# Side-chain swaps in a minibinder against a VgrG/Pvc8 family protein

The target, a contractile injection system protein of the VgrG/Pvc8 family from Enterobacterales, or possibly one domain of it: MVFTCKIGRLPEQTFQVTEFSLSESLSSLFSLTLSAVSLLPSVAFEDHLGSAASLTVTRNGVKVRTVQGLLASAEQGNTDGNKTWYHFLIRPEMWIMTLNQ

The starting 92-residue minibinder: GPNVRIEEDDPEKGAEIDLNRILEENKDSDDGLIRARLLVEDEDPGSLWFADIIYNKKTGTLDAKVRIVSSPDPPPGTFIIPADIFQYLFLN

This is the structural model for those sequences.
Amino acid sequence: MVFTCKIGRLPEQTFQVTEFSLSESLSSLFSLTLSAVSLLPSVAFEDHLGSAASLTVTRNGVKVRTVQGLLASAEQGNTDGNKTWYHFLIRPEMWIMTLNQ
Amino acid sequence: GPNVRIEEDDPEKGAEIDLNRILEENKDSDDGLIRARLLVEDEDPGSLWFADIIYNKKTGTLDAKVRIVSSPDPPPGTFIIPADIFQYLFLN
Repeated sequence: MVFTCKIGRLPEQTFQVTEFSLSESLSSLFSLTLSAVSLLPSVAFEDHLGSAASLTVTRNGVKVRTVQGLLASAEQGNTDGNKTWYHFLIRPEMWIMTLNQ
Repeated sequence: GPNVRIEEDDPEKGAEIDLNRILEENKDSDDGLIRARLLVEDEDPGSLWFADIIYNKKTGTLDAKVRIVSSPDPPPGTFIIPADIFQYLFLN
């Protein structure tokens, strides 16, 4: 089983997923946090906030689930001099509508 | 028990067995939360991952935290489940 992500307008495979937390219920909007590594030493996330972001789960070459939403926040974490950790919050598109109420 | 897998070919029946084991482990919980630590066995042994599950009985909220790991050394109390059962329970 393979976990992949797409973050805003950045090319696919820019980030390799290391960890995620998905909170969901029938009665509330999902919250997805992702931790990923990249060779990019820094990213200007302001250009990508509010853009499409997703986590895809693939098993035996078939997509078994996609969690599709918007990039709600992003943070640059630690670096080891070769790769840098990034942390993303992804919320459903409907979540934007709740911010106006 | 933890780390012991009862073999079952039907994912729905296997999911029921694993769910009942998780519920029994949490029978004395006093905070309304059902917790499970899972190691998911996949046909790709290079893709090992843990899932920490918390179900809130009051709100019906399911929290799943998944970590990709390189070592299959699960701590005590870890349930080992096949990938098809994890998919059935948590990726539907």

The binder's fourth strand paired with a target strand through backbone hydrogen bonds to target T18, F20, L22 and E24. Binder W49, V66 and I68 gathered around target F3, while the binder's second helix and an acidic stretch beginning at D42 approached target M1 and R59. All structures and effects on binding described here were computed rather than measured. Below, residues belong to the binder unless assigned to the target.

## E43Q, K65T and A83Y

In the starting design, E43 formed a salt bridge with target R59, K65 formed another with target E19, and A83 grazed target M1 and R59. With all three swapped, the modelled interaction became far weaker. No reliable binding pose emerged. Removing the charges behind two salt bridges was a plausible cause, although the bulky tyrosine may have contributed.

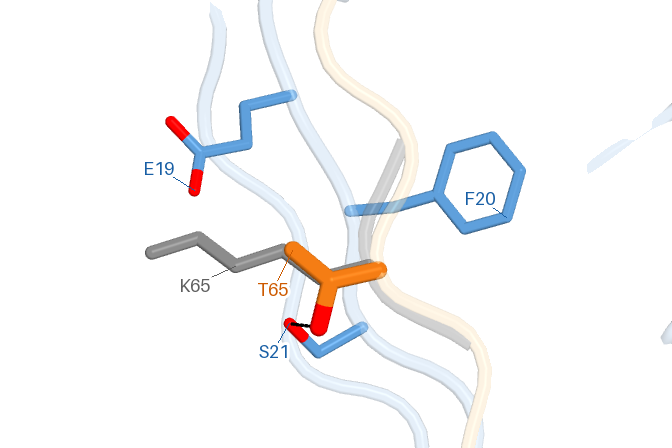
K65T beside target E19, F20 and S21, with the old side chain gray, the new one orange and target residues blue. These views use one predicted model apiece and draw its polar contacts as dashes; some don't hold up in repeat predictions, and the text doesn't count them.

## T61I

T61, on the fourth strand, lightly touched target S23, E24 and S25. Isoleucine left the modelled interaction about the same. It added only a glancing contact with target S28, suggesting that this polar edge offered little to a hydrophobic group.

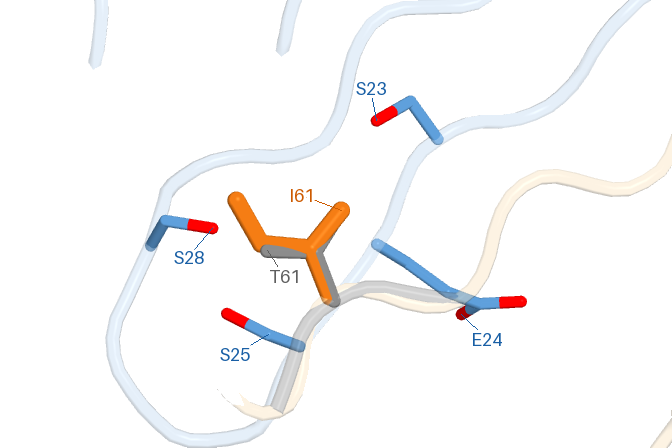
T61I near target S23, E24, S25 and S28.

## D42F, L62V and V66N

D42 hydrogen-bonded to the backbone of target M1, L62 paired with target E24, and V66 lay against target F3 and F20. The three swaps greatly weakened the modelled interaction, and the binder could not be placed with confidence. A polar asparagine beside two aromatic rings was a likely liability, but its effect was not isolated.

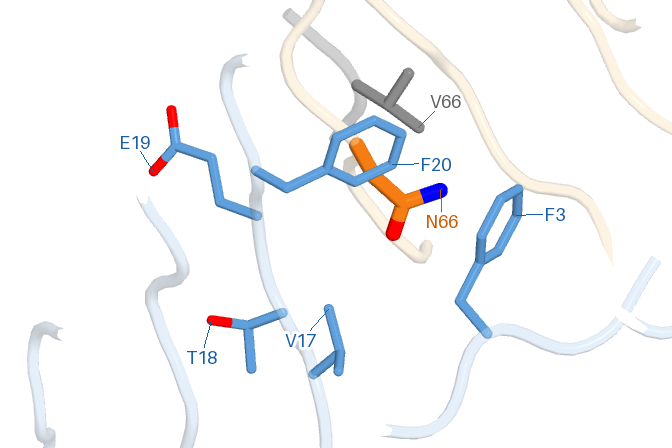
V66N with target F3, V17, T18, E19 and F20.

## L62I

L62 met target E24 through a backbone hydrogen bond. Swapping it for its isomer made little difference to predicted binding, and the start remained the current lead. The bond persisted, as expected of a main-chain contact, and S47 came to rest against target M1.

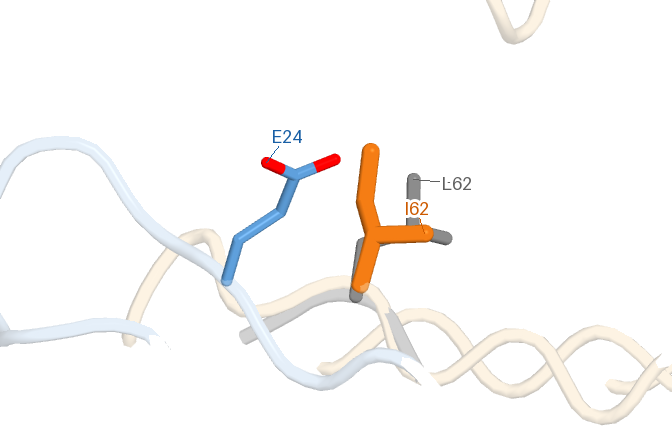
L62I opposite target E24.

## A64M

A64, in the middle of the paired strand, shared a backbone hydrogen bond with target L22. With methionine the modelled interaction grew stronger, and this design became the current lead. The backbone bond remained, while F90 lost its bond to target R65 and L91 its packing against target V57. The longer, flexible side chain may have filled space near target L22, but the contacts did not explain the gain.

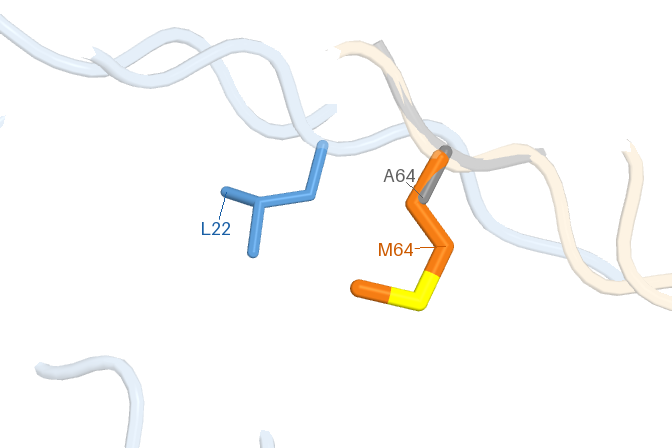
A64M opposite target L22.

## V66L, F90Y and L91D

V66 contacted target F3 and F20, while in the second helix F90 brushed target R65 and L91 leaned on target M1. The modelled interaction was much weaker after these swaps, with no dependable pose. Putting a charged aspartate where leucine had met a methionine was one possible cause.

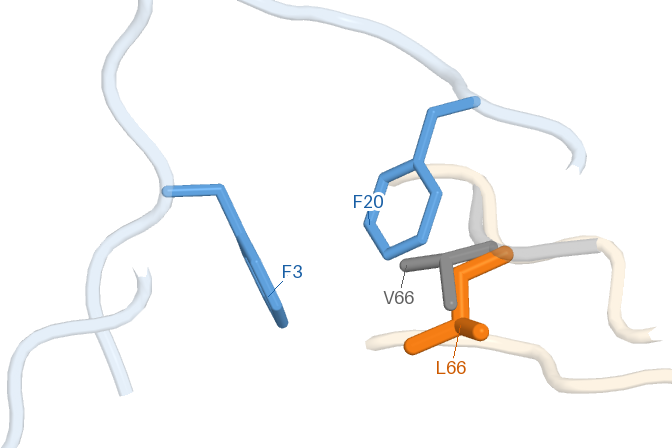
V66L beside target F3 and F20.

## G60R

G60 lay just within reach of target E24 and S25. Predicted binding held steady with arginine. The new side chain formed no salt bridge with target E24. Elsewhere, D42 bridged to target R59 and F86 met target M1, without evident benefit.

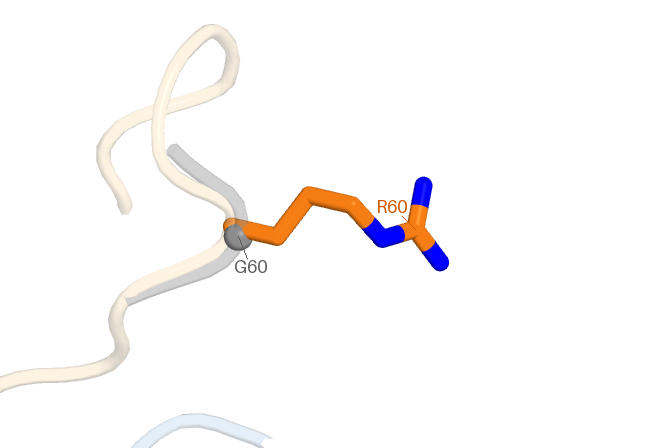
G60R, with no target residue close enough to be drawn.

## L91I

L91 rested against target M1. Isoleucine produced no appreciable change in the modelled interaction. It kept that contact and added target V64 and R65, while Q87 also reached target M1. The position seemed to accept more than one hydrophobic shape.

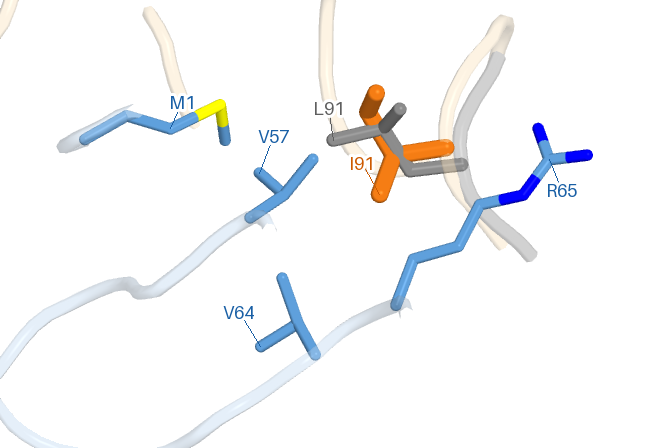
L91I among target M1, V57, V64 and R65.

## D44A, M64F and A83L

Loop residue D44 skimmed target M1 and N60, M64 paired with target L22, and A83 sat at the fringe of target M1 and R59. Together the swaps weakened the modelled interaction. A44 had no lasting contact, F64 kept the backbone bond, and L83 pressed against target M1 and R59. Other contacts formed, but Q87 lost its packing with target V64 and L91 with target M1. A rigid ring at 64, a crowded helix or the missing acid could each have been responsible.

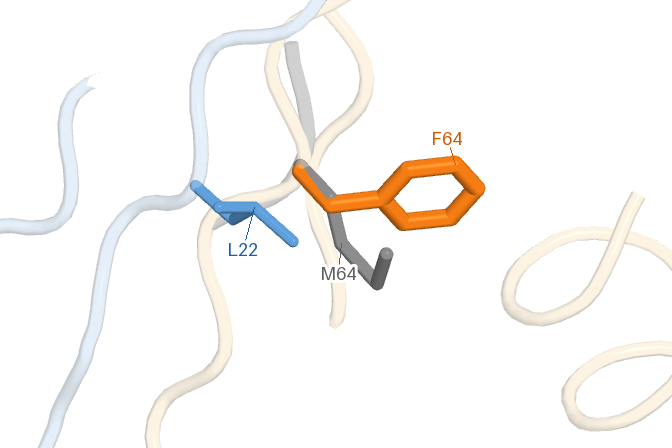
M64F opposite target L22.

## D84A

D84, in the second helix, made only marginal contact with target R59. With alanine the modelled interaction was essentially unchanged. A84 was equally peripheral, so the carboxylate apparently contributed little in this setting.

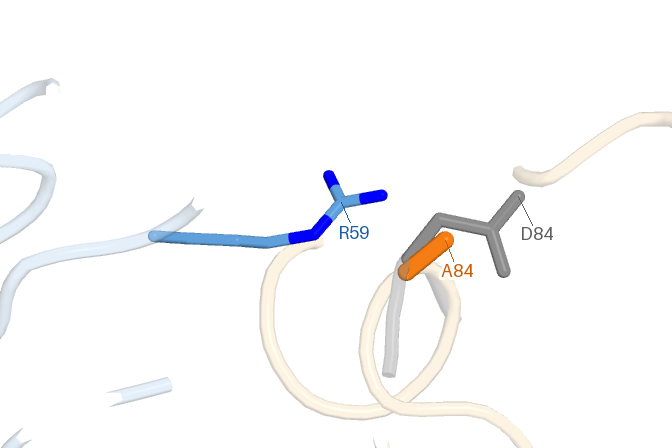
D84A near target R59.

## D63K, A83R and F90V

D63 hydrogen-bonded to target S23, whereas A83 only grazed target M1 and R59, and F90 target R65. A large drop in predicted binding followed, leaving the A64M design as the current lead. K63 lost the hydrogen bond, V90 stayed marginal, and R83 met target M1 while bringing its positive charge close to target R59. The lost bond and charge repulsion were both reasonable suspects.

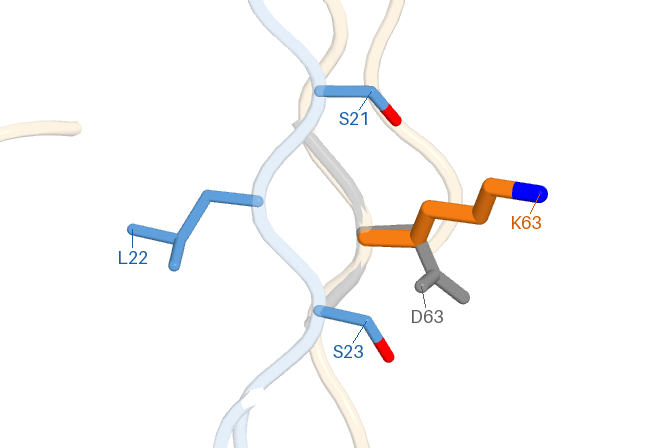
D63K with target S21, L22 and S23.

## P45D

P45, in the loop after the second strand, had no steady partner on the target. Aspartate strengthened the modelled interaction and joined M64 in the current lead. D45 hydrogen-bonded to the backbone of target M1, D42 and D44 gained salt bridges with target R59, and D44 bonded to target N60. Replacing proline probably let the acidic loop settle against these partners, outweighing lost packing of K65 with target E19 and V66 with target F3.

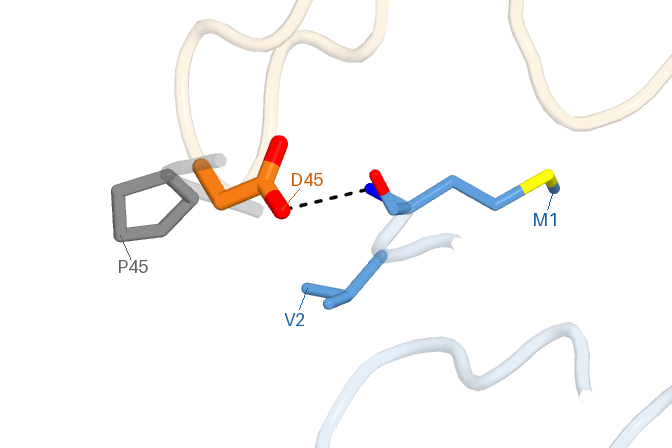
P45D beside target M1 and V2.

## V66A, A83L and F90I

In the current lead, V66 contacted target F20, A83 brushed target M1 and R59, and the F90 backbone bonded to target R65. This combination made the modelled interaction far weaker. A66 and I90 kept those contacts, I90 added target V57, and L83 packed against target M1 and R59. However, D42 and D44 lost their bridges to target R59, and D42 its bond to target M1. Leucine may have displaced the loop, or alanine may have underfilled the space beside the target's aromatic rings.

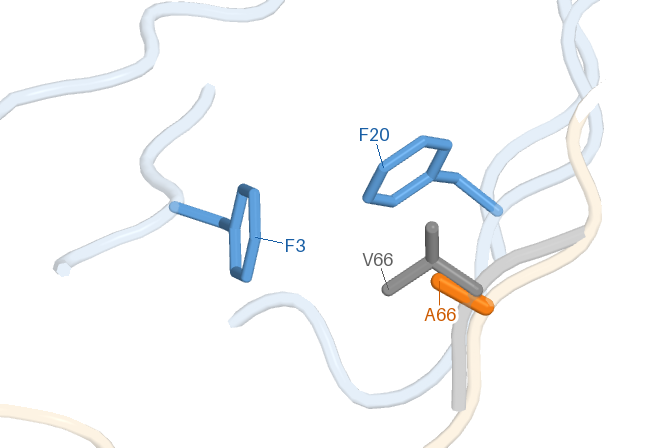
V66A beside target F3 and F20.

## L91F

L91 now touched target M1 and R65. The modelled interaction stayed level with phenylalanine, and the swap was not retained. The ring also reached target V57, while F90 lost its backbone bond to target R65. Again, the exact hydrophobic shape appeared to matter little.

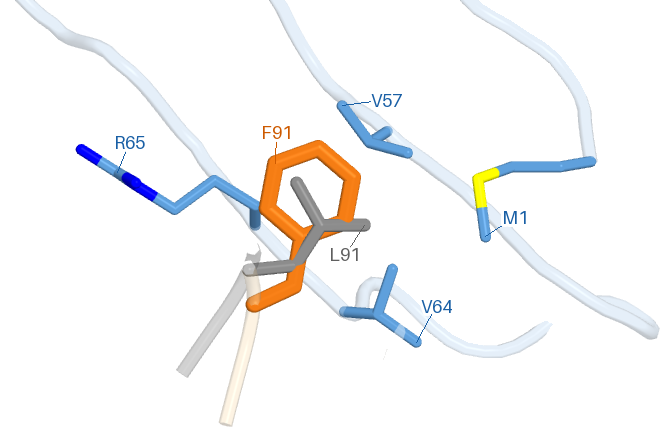
L91F among target M1, V57, V64 and R65.

## D18L, W49F and D84A

D18, in the first helix, had no stable target contact. W49 covered target M1 and F3, and D84 by now formed a salt bridge with target R59. The modelled interaction became stronger, and all three swaps entered the current lead. L18 stayed off the interface, F49 kept both partners, and A84 gave up the bridge. Meanwhile E43 bridged to target R59, D42 packed against target M1, and V66 regained target F3. The smaller ring may have allowed a closer fit, but an indirect effect of L18 or A84 could not be excluded.

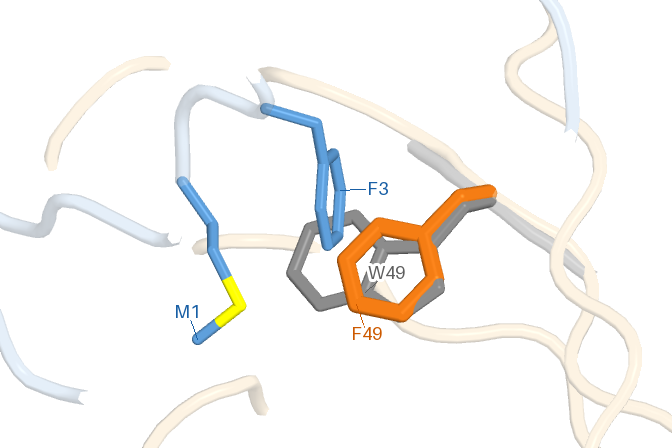
W49F against target M1 and F3.

## F90V

F90 held target R65 through a backbone hydrogen bond. Predicted binding scarcely moved with valine. V90 only brushed that arginine, while A83 gained contact with target R59, implying that neither the ring nor the bond was essential here.

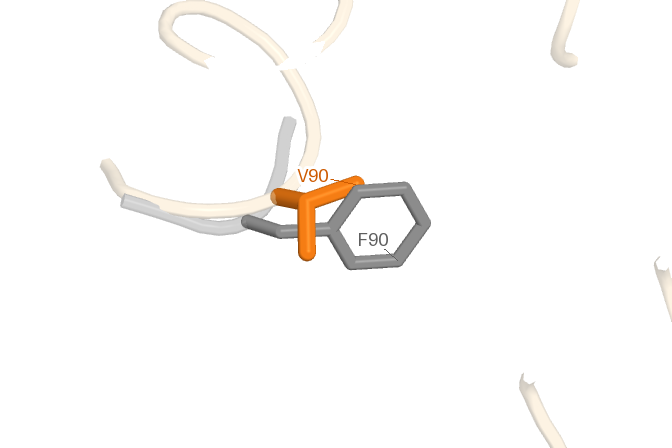
F90V, with no target residue near enough to be drawn.

## V66L

V66 sat against target F3 and F20 and paired with the backbone of the latter. Leucine alone left the modelled interaction much as it was. All these contacts survived. This pointed toward L91D or F90Y as the trouble in the earlier design containing V66L, although the surrounding sequence had since changed.

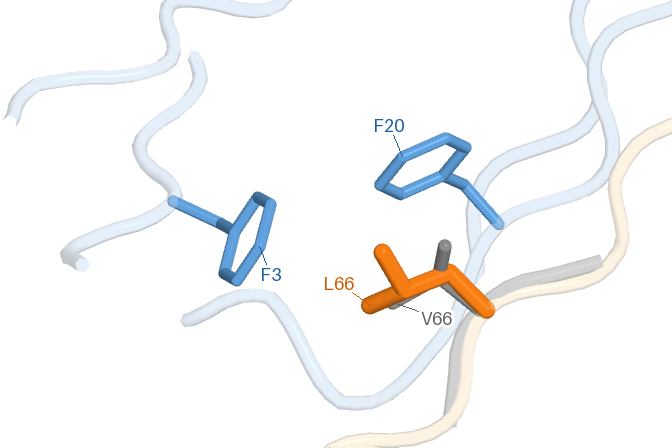
V66L with target F3 and F20.

## D42R

D42 engaged target M1 by packing and a hydrogen bond, and target R59 by a salt bridge. Reversing its charge had no clear effect on the modelled interaction, and the current lead stood. R42 made no steady contact, and D44 let go of target R59 and N60. A new backbone bond between S47 and target M1 may have compensated, but the contacts did not fully explain the tolerance.

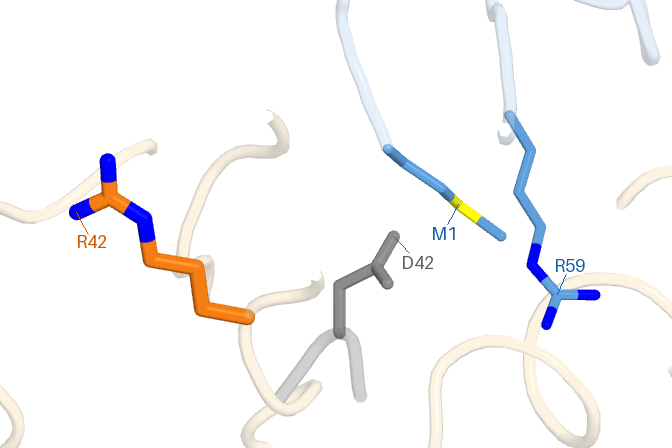
D42R near target M1 and R59.

## The final design and what the target favored

The best design carried D18L, P45D, W49F, A64M and D84A. Its modelled interaction was far stronger than that of the start, and its interface was predicted with confidence.

Final sequence: GPNVRIEEDDPEKGAEILLNRILEENKDSDDGLIRARLLVEDEDDGSLFFADIIYNKKTGTLDMKVRIVSSPDPPPGTFIIPAAIFQYLFLN

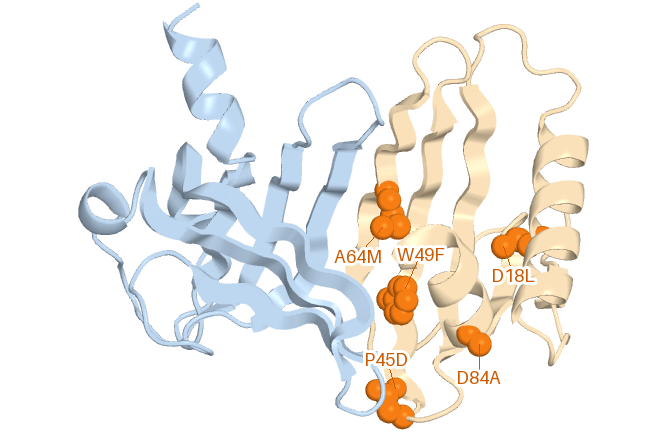
The whole final complex, with the target pale blue, the binder pale orange and side chains that differ from the start as orange spheres.

The predictions favored a binder strand whose positions 62, 64, 66 and 68 paired with target E24, L22, F20 and T18. Methionine was preferred to alanine at 64, and valine or leucine served at 66. F49 and I68 completed the hydrophobic cover of target F3, while D63 and K65 supplied polar partners for target S23 and E19.

Around target M1, R59 and N60, the predictions favored an acidic loop with aspartate at 45, although the acid at 42 was dispensable. Leucine, isoleucine and phenylalanine all suited position 91, and single swaps at 60, 61, 62, 84 and 90 changed little.

The features to avoid were less certain, because each appeared only alongside other swaps. Weaker predicted binding accompanied a polar or very small residue at 66, a charge at 91, an aromatic ring at 64, the loss of D63 or K65, and every larger replacement tried for A83.